User: The target is shikimate kinase from Alphaproteobacteria: MTQSPNKKLAHKLRPKIDRPIVFVGLMGCGKSSLGKALAPLLGLEFFDADNEIEDAAGMSVSEIFEKYGEPEFRSLERRVFERLIDGEPKIIAAGGGAFAQDETRAVIKASAVSVWLKAKLDVLVSRTQKRSHRPILAGKNHREVLKRLLDERRPAYEQADLHLFSGPESIDKTLRVTLNKLHEYLQA

The starting design is a 68-residue minibinder: MSKTFRKFLKALRKYKEADDGSDEKSDNFDLIEKYLLELYEEYKKNPNDLQLLSYLYIAMELYNEIQS

Folding the sequences together gives this model.
């Protein structure tokens, strides 16, 4: 009986992980899915930063925006990352705007391994289009917004320690690329 | 904060609070979609307004979450 190739890679990698790993990127890139799949292979905890923000505030992200606005949301977001990035290995999925914030990006880069999960625009569009009968933004308009936002955030995402590509296919292939990239990065 | 984005957030909160299958839930879903489109139209008029782009993106993320 053979072990999964990803389990073998994770076993070899785990001793080299000495700090949190943070996935960054736009909605639809697969940060949470990848993080949830990666964490158990490494025997690490997984945290969704937006869930942690909601727990800290005692209310949803939308309620935080409604009551307090974006500056307070971003301040709380930064403080959540300061708490999560405590030196212990863990997997964190960041909200799509977190790494675009200078102070939050600085916290992540100082003491975690940041990974930009890059996806083709077509993949981002297909994963974020609603399934209702009433398309609010036509696919062209939806694509235009995502492209514009990617262009605005690219200078920030490019500062991540690692860049990896998330294709439309299988989580197993994405896991293998992720494990190999992390192993290569952490060999130094 | 954009007046339209605040209306979007209010509709989203009422949608989440409403009972499944109720008229209130359906009505607020329609309002969510209406205000998302209005945000997009505002962005189109001011495409260099980075604050408005940020609100539109957040609204799109939240809208995507309630459809998952």
């Amino acid at each position: 009986m053979t072990q999964s190739p990803n389990k073998k890679l994770a076993h070899k990698l785990r001793p080299k992980i000495d700090r949190p790993i943070v996935f960054v990127g736009l909605m639809g890139c697969g940060k949470s899915s990848l993080g949830k799949a990666l964490a158990p292979l490494l025997g690490l905890e997984f945290f969704d930063a937006d869930n942690e923000i909601e727990d800290a505030a005692g209310m949803s992200v939308s309620e935080i925006f409604e009551k307090y606005g974006e500056p307070e949301f971003r301040s709380l977001e930064r403080r959540v990352f300061e708490r999560l990035i405590d030196g212990e290995p863990k997997i964190i999925a960041a909200g799509g705007g977190a790494f675009a914030q200078d102070e939050t990006r600085a916290v992540i880069k100082a003491s975690a391994v940041s990974v930009w999960l890059k996806a083709k625009l077509d993949v981002l569009v297909s994963r974020t289009q609603k399934r209702s009968h009433r398309p609010i933004l036509a696919g062209k308009n939806h694509r235009e917004v995502l492209k514009r936002l990617l262009d605005e955030r690219r200078p920030a995402y490019e500062q991540a320690d690692l860049h990896l590509f998330s294709g439309p296919e299988s989580i197993d292939k994405t896991l293998r690329v992720t494990l190999n990239k992390l192993h290569e990065y952490l060999q130094a | 904060m954009s007046k339209t984005f605040r209306k979007f957030l209010k509709a989203l909160r009422k949608y989440k609070e409403a009972d499944d299958g109720s008229d209130e839930k359906s009505d607020n879903f329609d309002l969510i979609e209406k205000y998302l489109l209005e945000l997009y139209e505002e962005y189109k008029k001011n495409p260099n307004d980075l604050q408005l782009l940020s609100y539109l993106y957040i609204a799109m993320e939240l809208y995507n979450e309630i459809q998952s």

Where does it sit?

Reply: Its first helix lies against target Ser62, Phe65 and Glu66, its second against the Arg134 to Leu137 loop and the helix beyond, and its third runs between these regions, past target Met27. All structures here are computed, and so is every verdict on whether a mutation strengthens, weakens or preserves binding. Each mutation is made in the binder and compared with the current lead, initially the starting design.

User: Evaluate M60S: better binder, worse binder, or equivalent?

Reply: Worse, by prediction. Met60, on the binder's third helix, nestles among target Met27, Leu137, His142, Val145 and Leu146. With serine, no reliable binding position emerges, probably because a short polar side chain cannot fill this largely hydrophobic pocket.

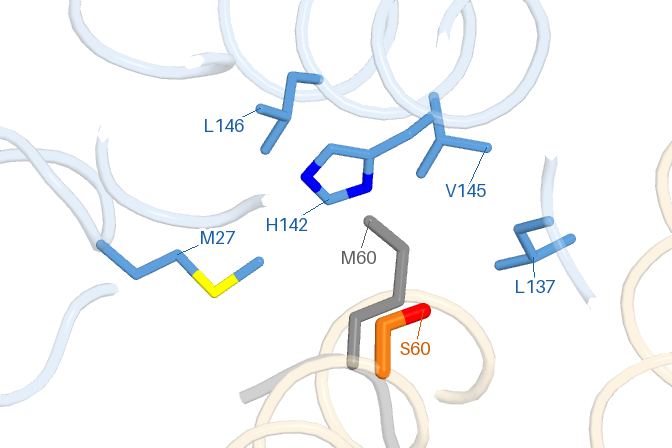
M60S beside target Met27, Leu137, His142, Val145 and Leu146, with the old side chain gray, the new one orange and target residues blue. Here and below, any dashes link polar atoms that lie close in one sampled model; the text goes by what most predictions agree on, which may be fewer bonds.

User: Would you expect Y43R with L53I to help the binder engage the target?

Reply: No, predicted engagement is about the same. On the second helix, binder Tyr43 rests on target Arg148, whereas Arg43 touches Val145 and forms a salt bridge with Glu144. Binder Ile53 keeps leucine's contacts with target Arg148 and Leu149. Contacts with target Ile136 are lost elsewhere, perhaps offsetting any gain.

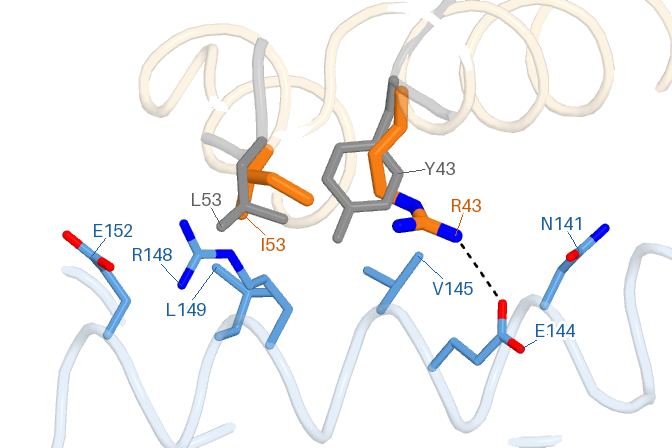
Y43R and L53I near target Glu144, Val145, Arg148 and Leu149.

User: With L9R and L56M, does the binder become less sticky?

Reply: Yes, far less sticky, as modelled. Binder Leu9, on the first helix, covers target Ser62, Phe65 and Glu66, while Leu56 meets Val145. The mutant has no dependable pose. Burying a charge against target Phe65 could be costly, but either mutation may be responsible.

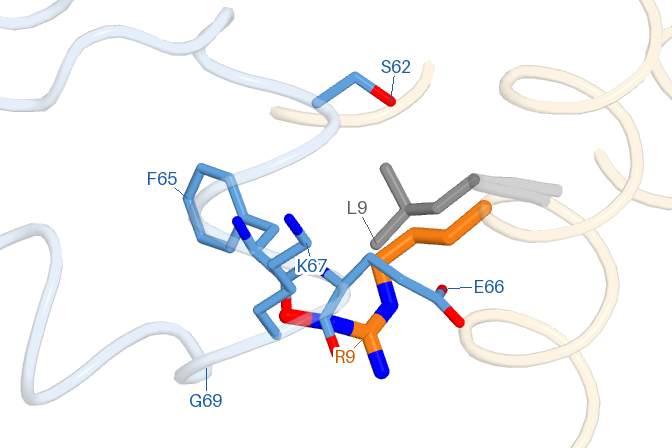
L9R near target Ser62, Phe65 and Glu66.

User: Is L62F better, worse or equivalent?

Reply: It is predicted to be better, and becomes the current lead. Leu62, on the binder's third helix, touches only target Ser62, while phenylalanine also reaches Val61. The broader nonpolar surface seems to outweigh losses elsewhere, including binder Ser54's hydrogen bond to target Glu70.

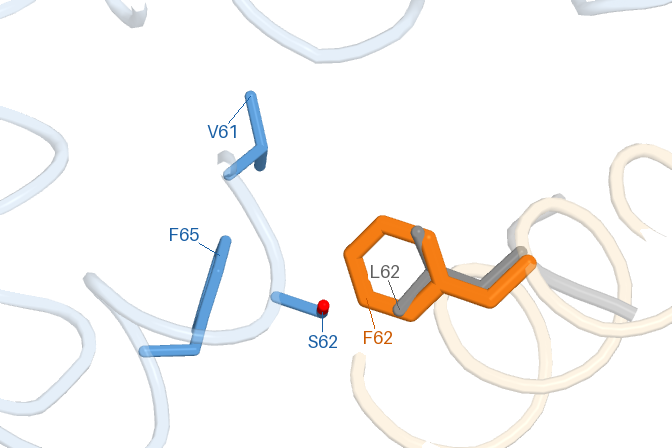
L62F beside target Val61, Ser62 and Phe65.

User: Should R13Q help engagement?

Reply: No, it is expected to hinder it. Arg13, on the binder's first helix, lies against target Glu66 and forms a salt bridge with it. Neutral glutamine touches Glu63 instead, which suggests that this acidic patch prefers a positive partner.

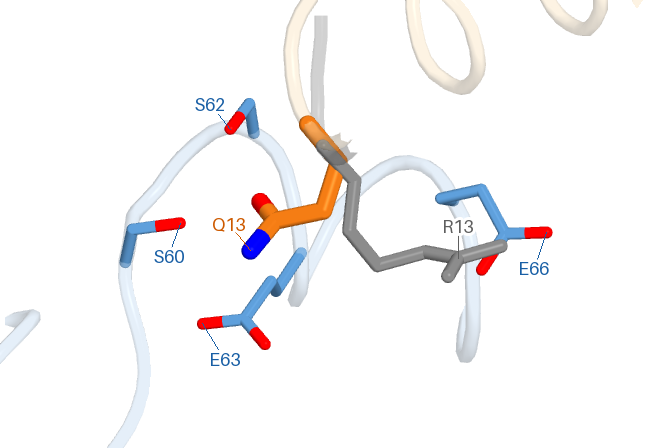
R13Q near target Glu63 and Glu66.

User: Do Q51D, F62N and Y63F together make it less sticky?

Reply: Yes, predicted binding falls sharply. Binder Gln51 hydrogen-bonds to target Glu70, where aspartate puts two negative charges together. Binder Asn62 gives up the packing on target Val61 and Ser62, and Phe63 keeps Ile136 but loses Lys130. All three third-helix changes could contribute.

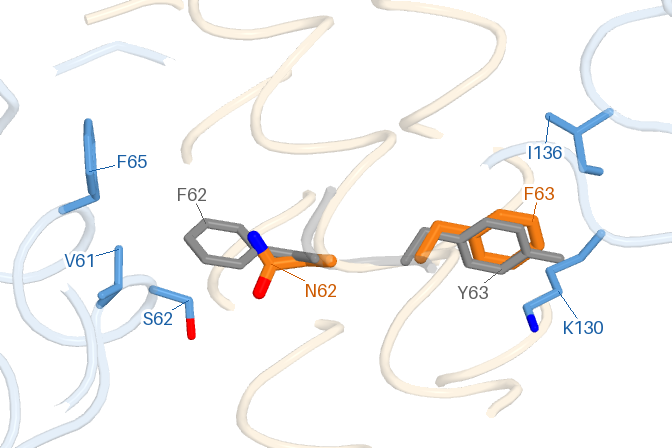
F62N and Y63F with target Val61, Ser62, Lys130 and Ile136.

User: How would you rate L12T with E33L?

Reply: As a worse binder, computationally. Binder residue 12 only grazes target Ser62 either way. On the second helix, Glu33 pairs with target Arg134 and touches Ile136, while leucine merely leans on Arg134. The lost salt bridge may matter, though the threonine could too.

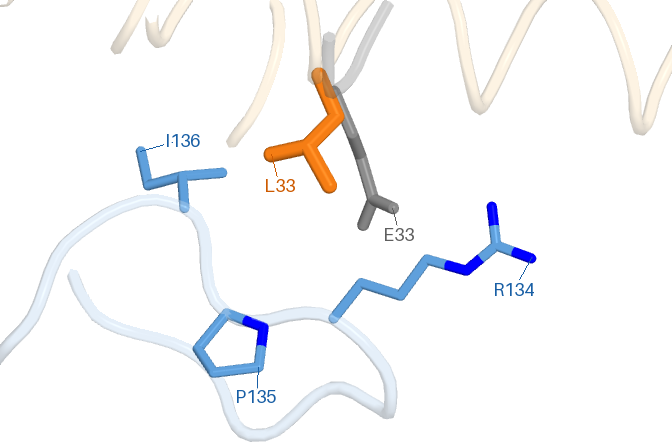
E33L near target Arg134, Pro135 and Ile136.

User: Would you expect I58Y to help?

Reply: Yes, it should help by prediction, and this design becomes the current lead. Ile58, on the binder's third helix, contacts target Phe65. Tyrosine keeps that contact and extends to Arg74, adding packing and a hydrogen bond. A ring with a polar tip appears to suit this mixed surface.

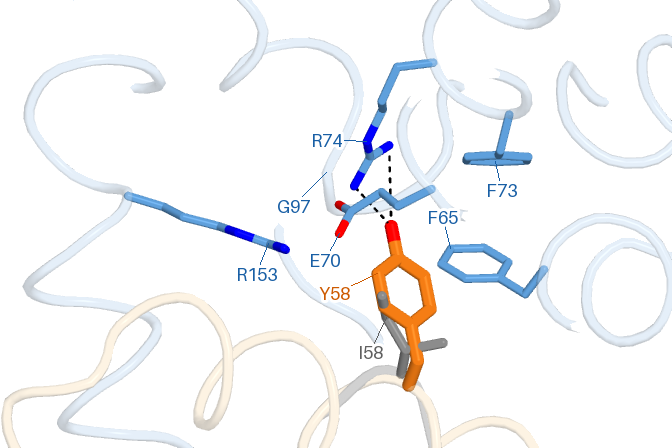
I58Y near target Phe65, Glu70 and Arg74.

User: Is the binder less sticky with M1K, R13Q and D30I?

Reply: Yes, much less in the prediction. Binder Gln13 trades the salt bridge with target Glu66 for a hydrogen bond to Glu63. Binder Met1 and Asp30 only brush target Phe65 and Arg134, and their replacements make no lasting contact. R13Q is unfavorable alone, but may not account for the whole drop.

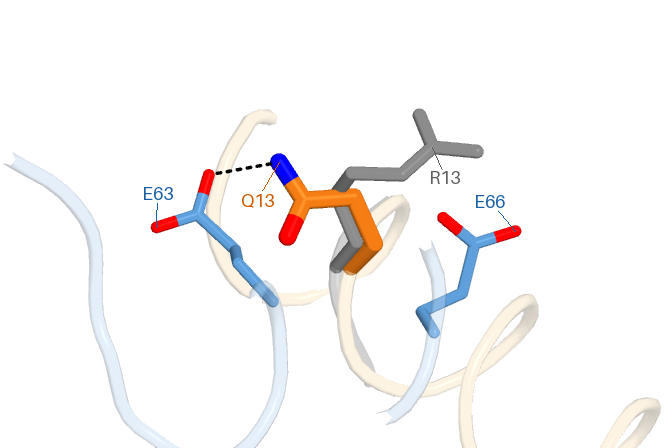
R13Q beside target Glu63 and Glu66.

User: Evaluate N64E: better, worse or equivalent?

Reply: The computed binding is worse. Asn64, late in the binder's third helix, hydrogen-bonds to the backbone of target Thr128 and lies against it and Lys130. Glutamate scarcely reaches target Met27, and the pose shifts, breaking binder Tyr40's hydrogen bond to target Asn141. The longer, charged side chain may fit poorly here.

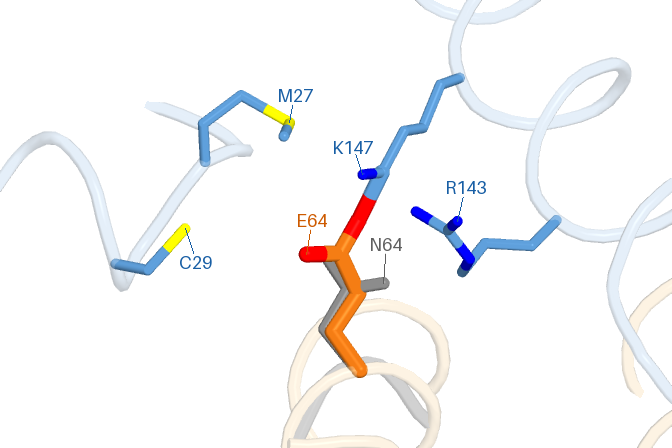
N64E near target Met27 and Cys29, with the old binder laid onto the new pose.

User: Would F29M with E61D improve engagement?

Reply: No, modelled engagement seems unaffected, although the pose differs. Binder Met29 reaches target Arg134, where phenylalanine has no stable contact. Binder Asp61 keeps glutamate's packing on target Met27 and adds hydrogen bonds to the Met27 and Gly96 backbones. It also sits near target Asp50, whose repulsion may cancel those gains.

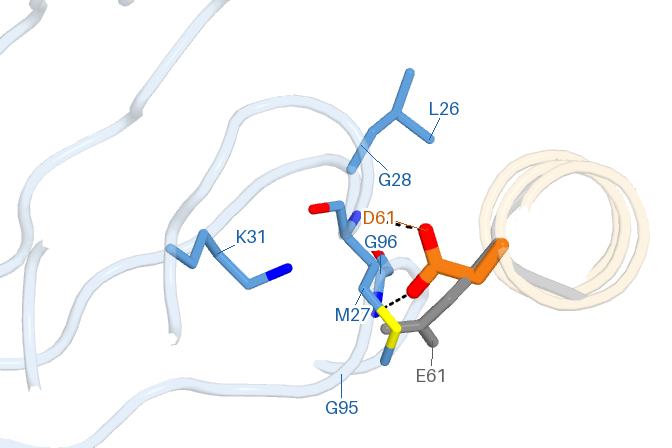
E61D near target Met27, Gly28 and Gly96, with the old binder laid onto the new pose.

User: Do L36G and L37V make it less sticky?

Reply: No, it is predicted to be stickier, and both join the current lead. These second-helix leucines press on target Ile136, which the smaller replacements hardly touch. Meanwhile, binder Tyr63 gains contact with target Pro135 and a hydrogen bond to the Arg134 backbone, and Tyr43 bonds to Arg148. Less bulk may let the binder settle differently, but neither mutation can be credited alone.

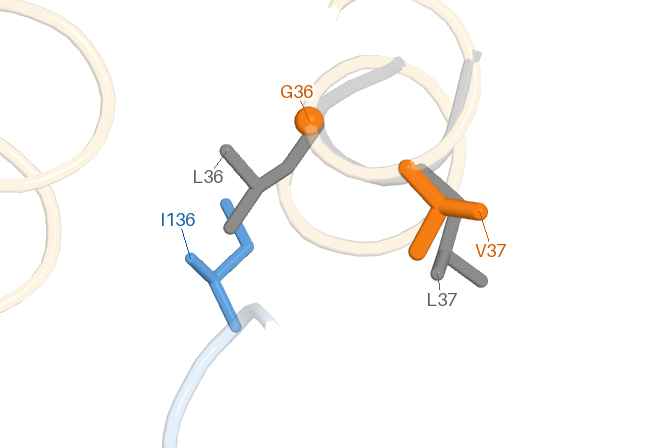
L36G and L37V beside target Ile136.

User: Is S54K with N64E better, worse or equivalent?

Reply: Far worse, by prediction. On the binder's third helix, Lys54 replaces serine's hydrogen bond to target Glu70 with a salt bridge. Binder Glu64 touches target Thr128 but loses the backbone hydrogen bond. N64E is already unfavorable alone, yet these contacts do not explain so large a fall.

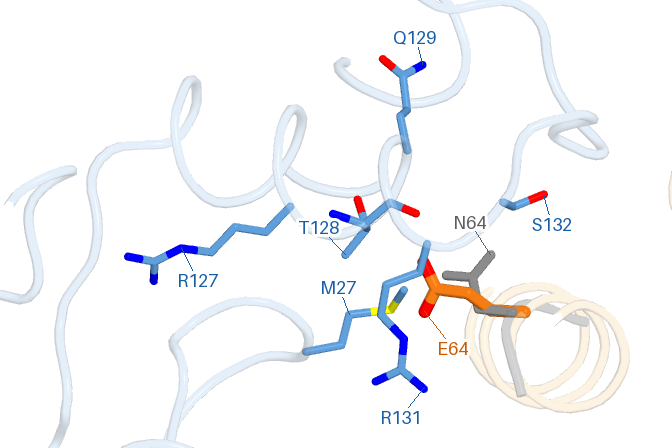
N64E near target Met27, Thr128 and Arg131.

User: Would you expect Y43W, Y55E and E61Q to help together?

Reply: Yes, they help in the model, and all three enter the current lead. Binder Trp43 exchanges tyrosine's hydrogen bond to target Arg148 for packing across Glu144, Val145 and Arg148, while neighboring Lys44 gains a salt bridge with Glu144. Binder Gln61 rests on target Met27 and removes the negative charge near Asp50. Binder Glu55 loses tyrosine's faint contact with target Glu70. Wider packing and less repulsion are plausible reasons, though their shares are unknown.

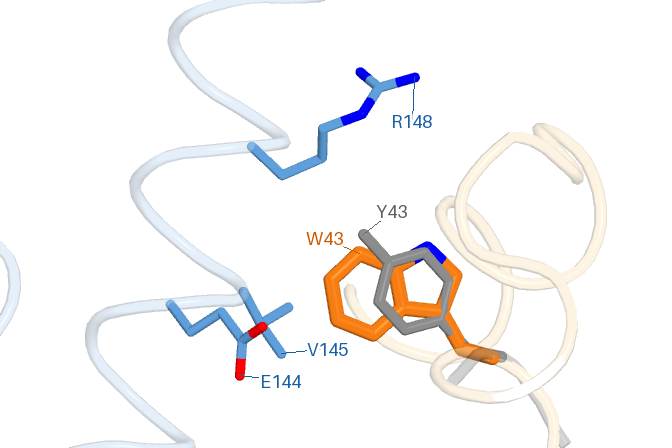
Y43W beside target Glu144, Val145 and Arg148.

User: With K44Q and L53I, is it less sticky?

Reply: Yes, the prediction is weaker binding. Binder Gln44 loses lysine's packing and salt bridge with target Glu144. Binder Ile53 keeps target Arg148 and Leu149 but swaps Glu152 for Val145. Since L53I is tolerated alongside Y43R, the lost charge pair is the likelier cause, though it is not isolated.

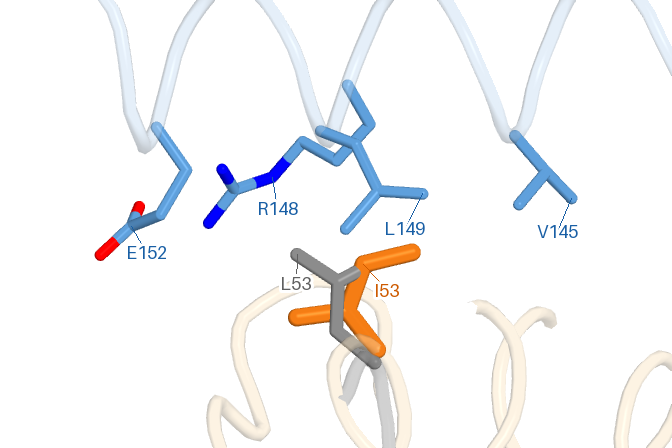
L53I near target Val145, Arg148, Leu149 and Glu152.

User: How does L12S compare with the current lead?

Reply: Its predicted binding is far worse. Both side chains only skim target Ser62, so direct contact explains little. Elsewhere, binder Tyr58 leaves target Arg74, and Lys16 loses its hydrogen bond to Ser62. Leu12 may brace the binder's own helices, an inference that also fits the decline of the design containing L12T.

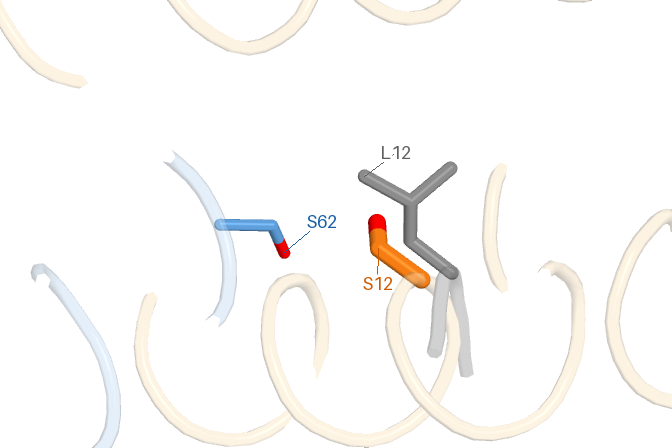
L12S beside target Ser62.

User: Should S54Y with N64E help it engage?

Reply: No, they are expected to hinder it. Binder Tyr54 touches target Leu149 in place of serine's hydrogen bond to Glu70, and Tyr58 loses its packing on Arg74. Binder Glu64 trades the bond to target Thr128 for a salt bridge with Arg131. Even with that pairing, this design fares poorly, like the others carrying N64E.

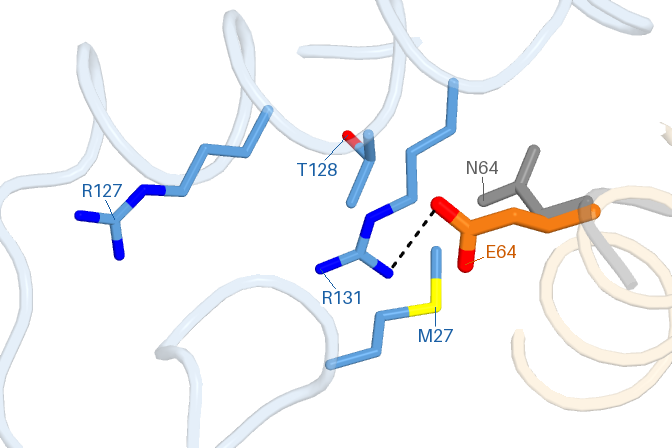
N64E near target Thr128 and Arg131.

User: Does N64A make it less sticky?

Reply: No, it is about equally sticky as computed, so the current lead stays. Binder Ala64 loses the hydrogen bond to target Thr128 and just grazes Arg131, while Glu33 and Gln67 gain polar contacts with target Arg134. That hydrogen bond thus seems dispensable, suggesting that glutamate's trouble lies in its size or charge.

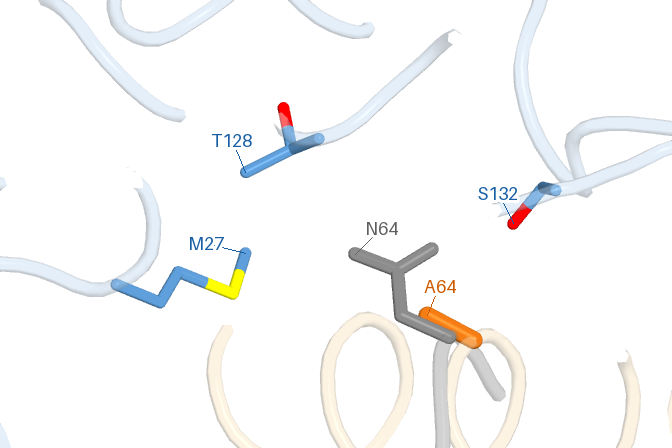
N64A near target Met27, Thr128 and Ser132.

User: Which design is best overall?

Reply: The one carrying L36G, L37V, Y43W, Y55E, I58Y, E61Q and L62F, which is predicted to bind far better than the start, with a confidently modelled interface: MSKTFRKFLKALRKYKEADDGSDEKSDNFDLIEKYGVELYEEWKKNPNDLQLLSELYYAMQFYNEIQS

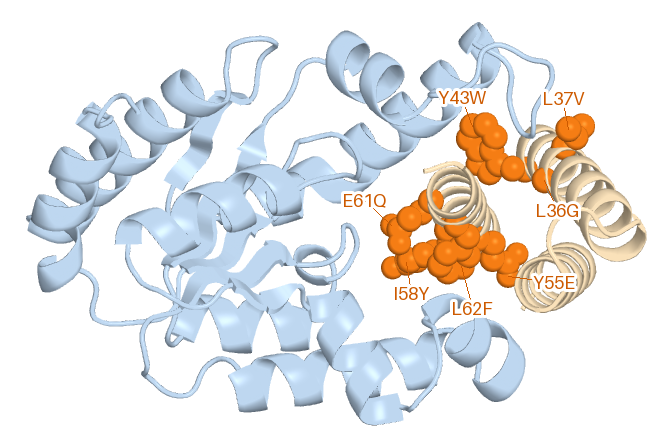
The final complex, with the target pale blue, the binder pale orange and side chains that differ from the start as orange spheres.

User: What does this target want from a binder?

Reply: The predictions favor a hydrophobic center on the binder's third helix. Met60 fills the pocket around target Met27, Leu137 and Leu146, with Leu53, Leu56 and Tyr57 packing nearby. Aromatic side chains are favored at binder position 58, reaching target Phe65 and Arg74, and at 62, covering Val61 and Ser62. Binder Leu9 also covers target Phe65, and Leu12 seems worth keeping despite its slight contact.

Around that center, they favor positive partners for target glutamates: binder Arg13 for Glu66 and probably Lys44 for Glu144. With evidence only from combined mutations, they also support tryptophan at binder position 43, neutral glutamine at 61, and smaller residues at 36 and 37.

They disfavor serine at binder positions 12 and 60, glutamine at 13, and glutamate at 64, where asparagine or alanine serves. Acidic residues facing target Asp50 or Glu70 look risky, as do arginine at binder position 9 and long side chains at 54, though none of these is tested alone.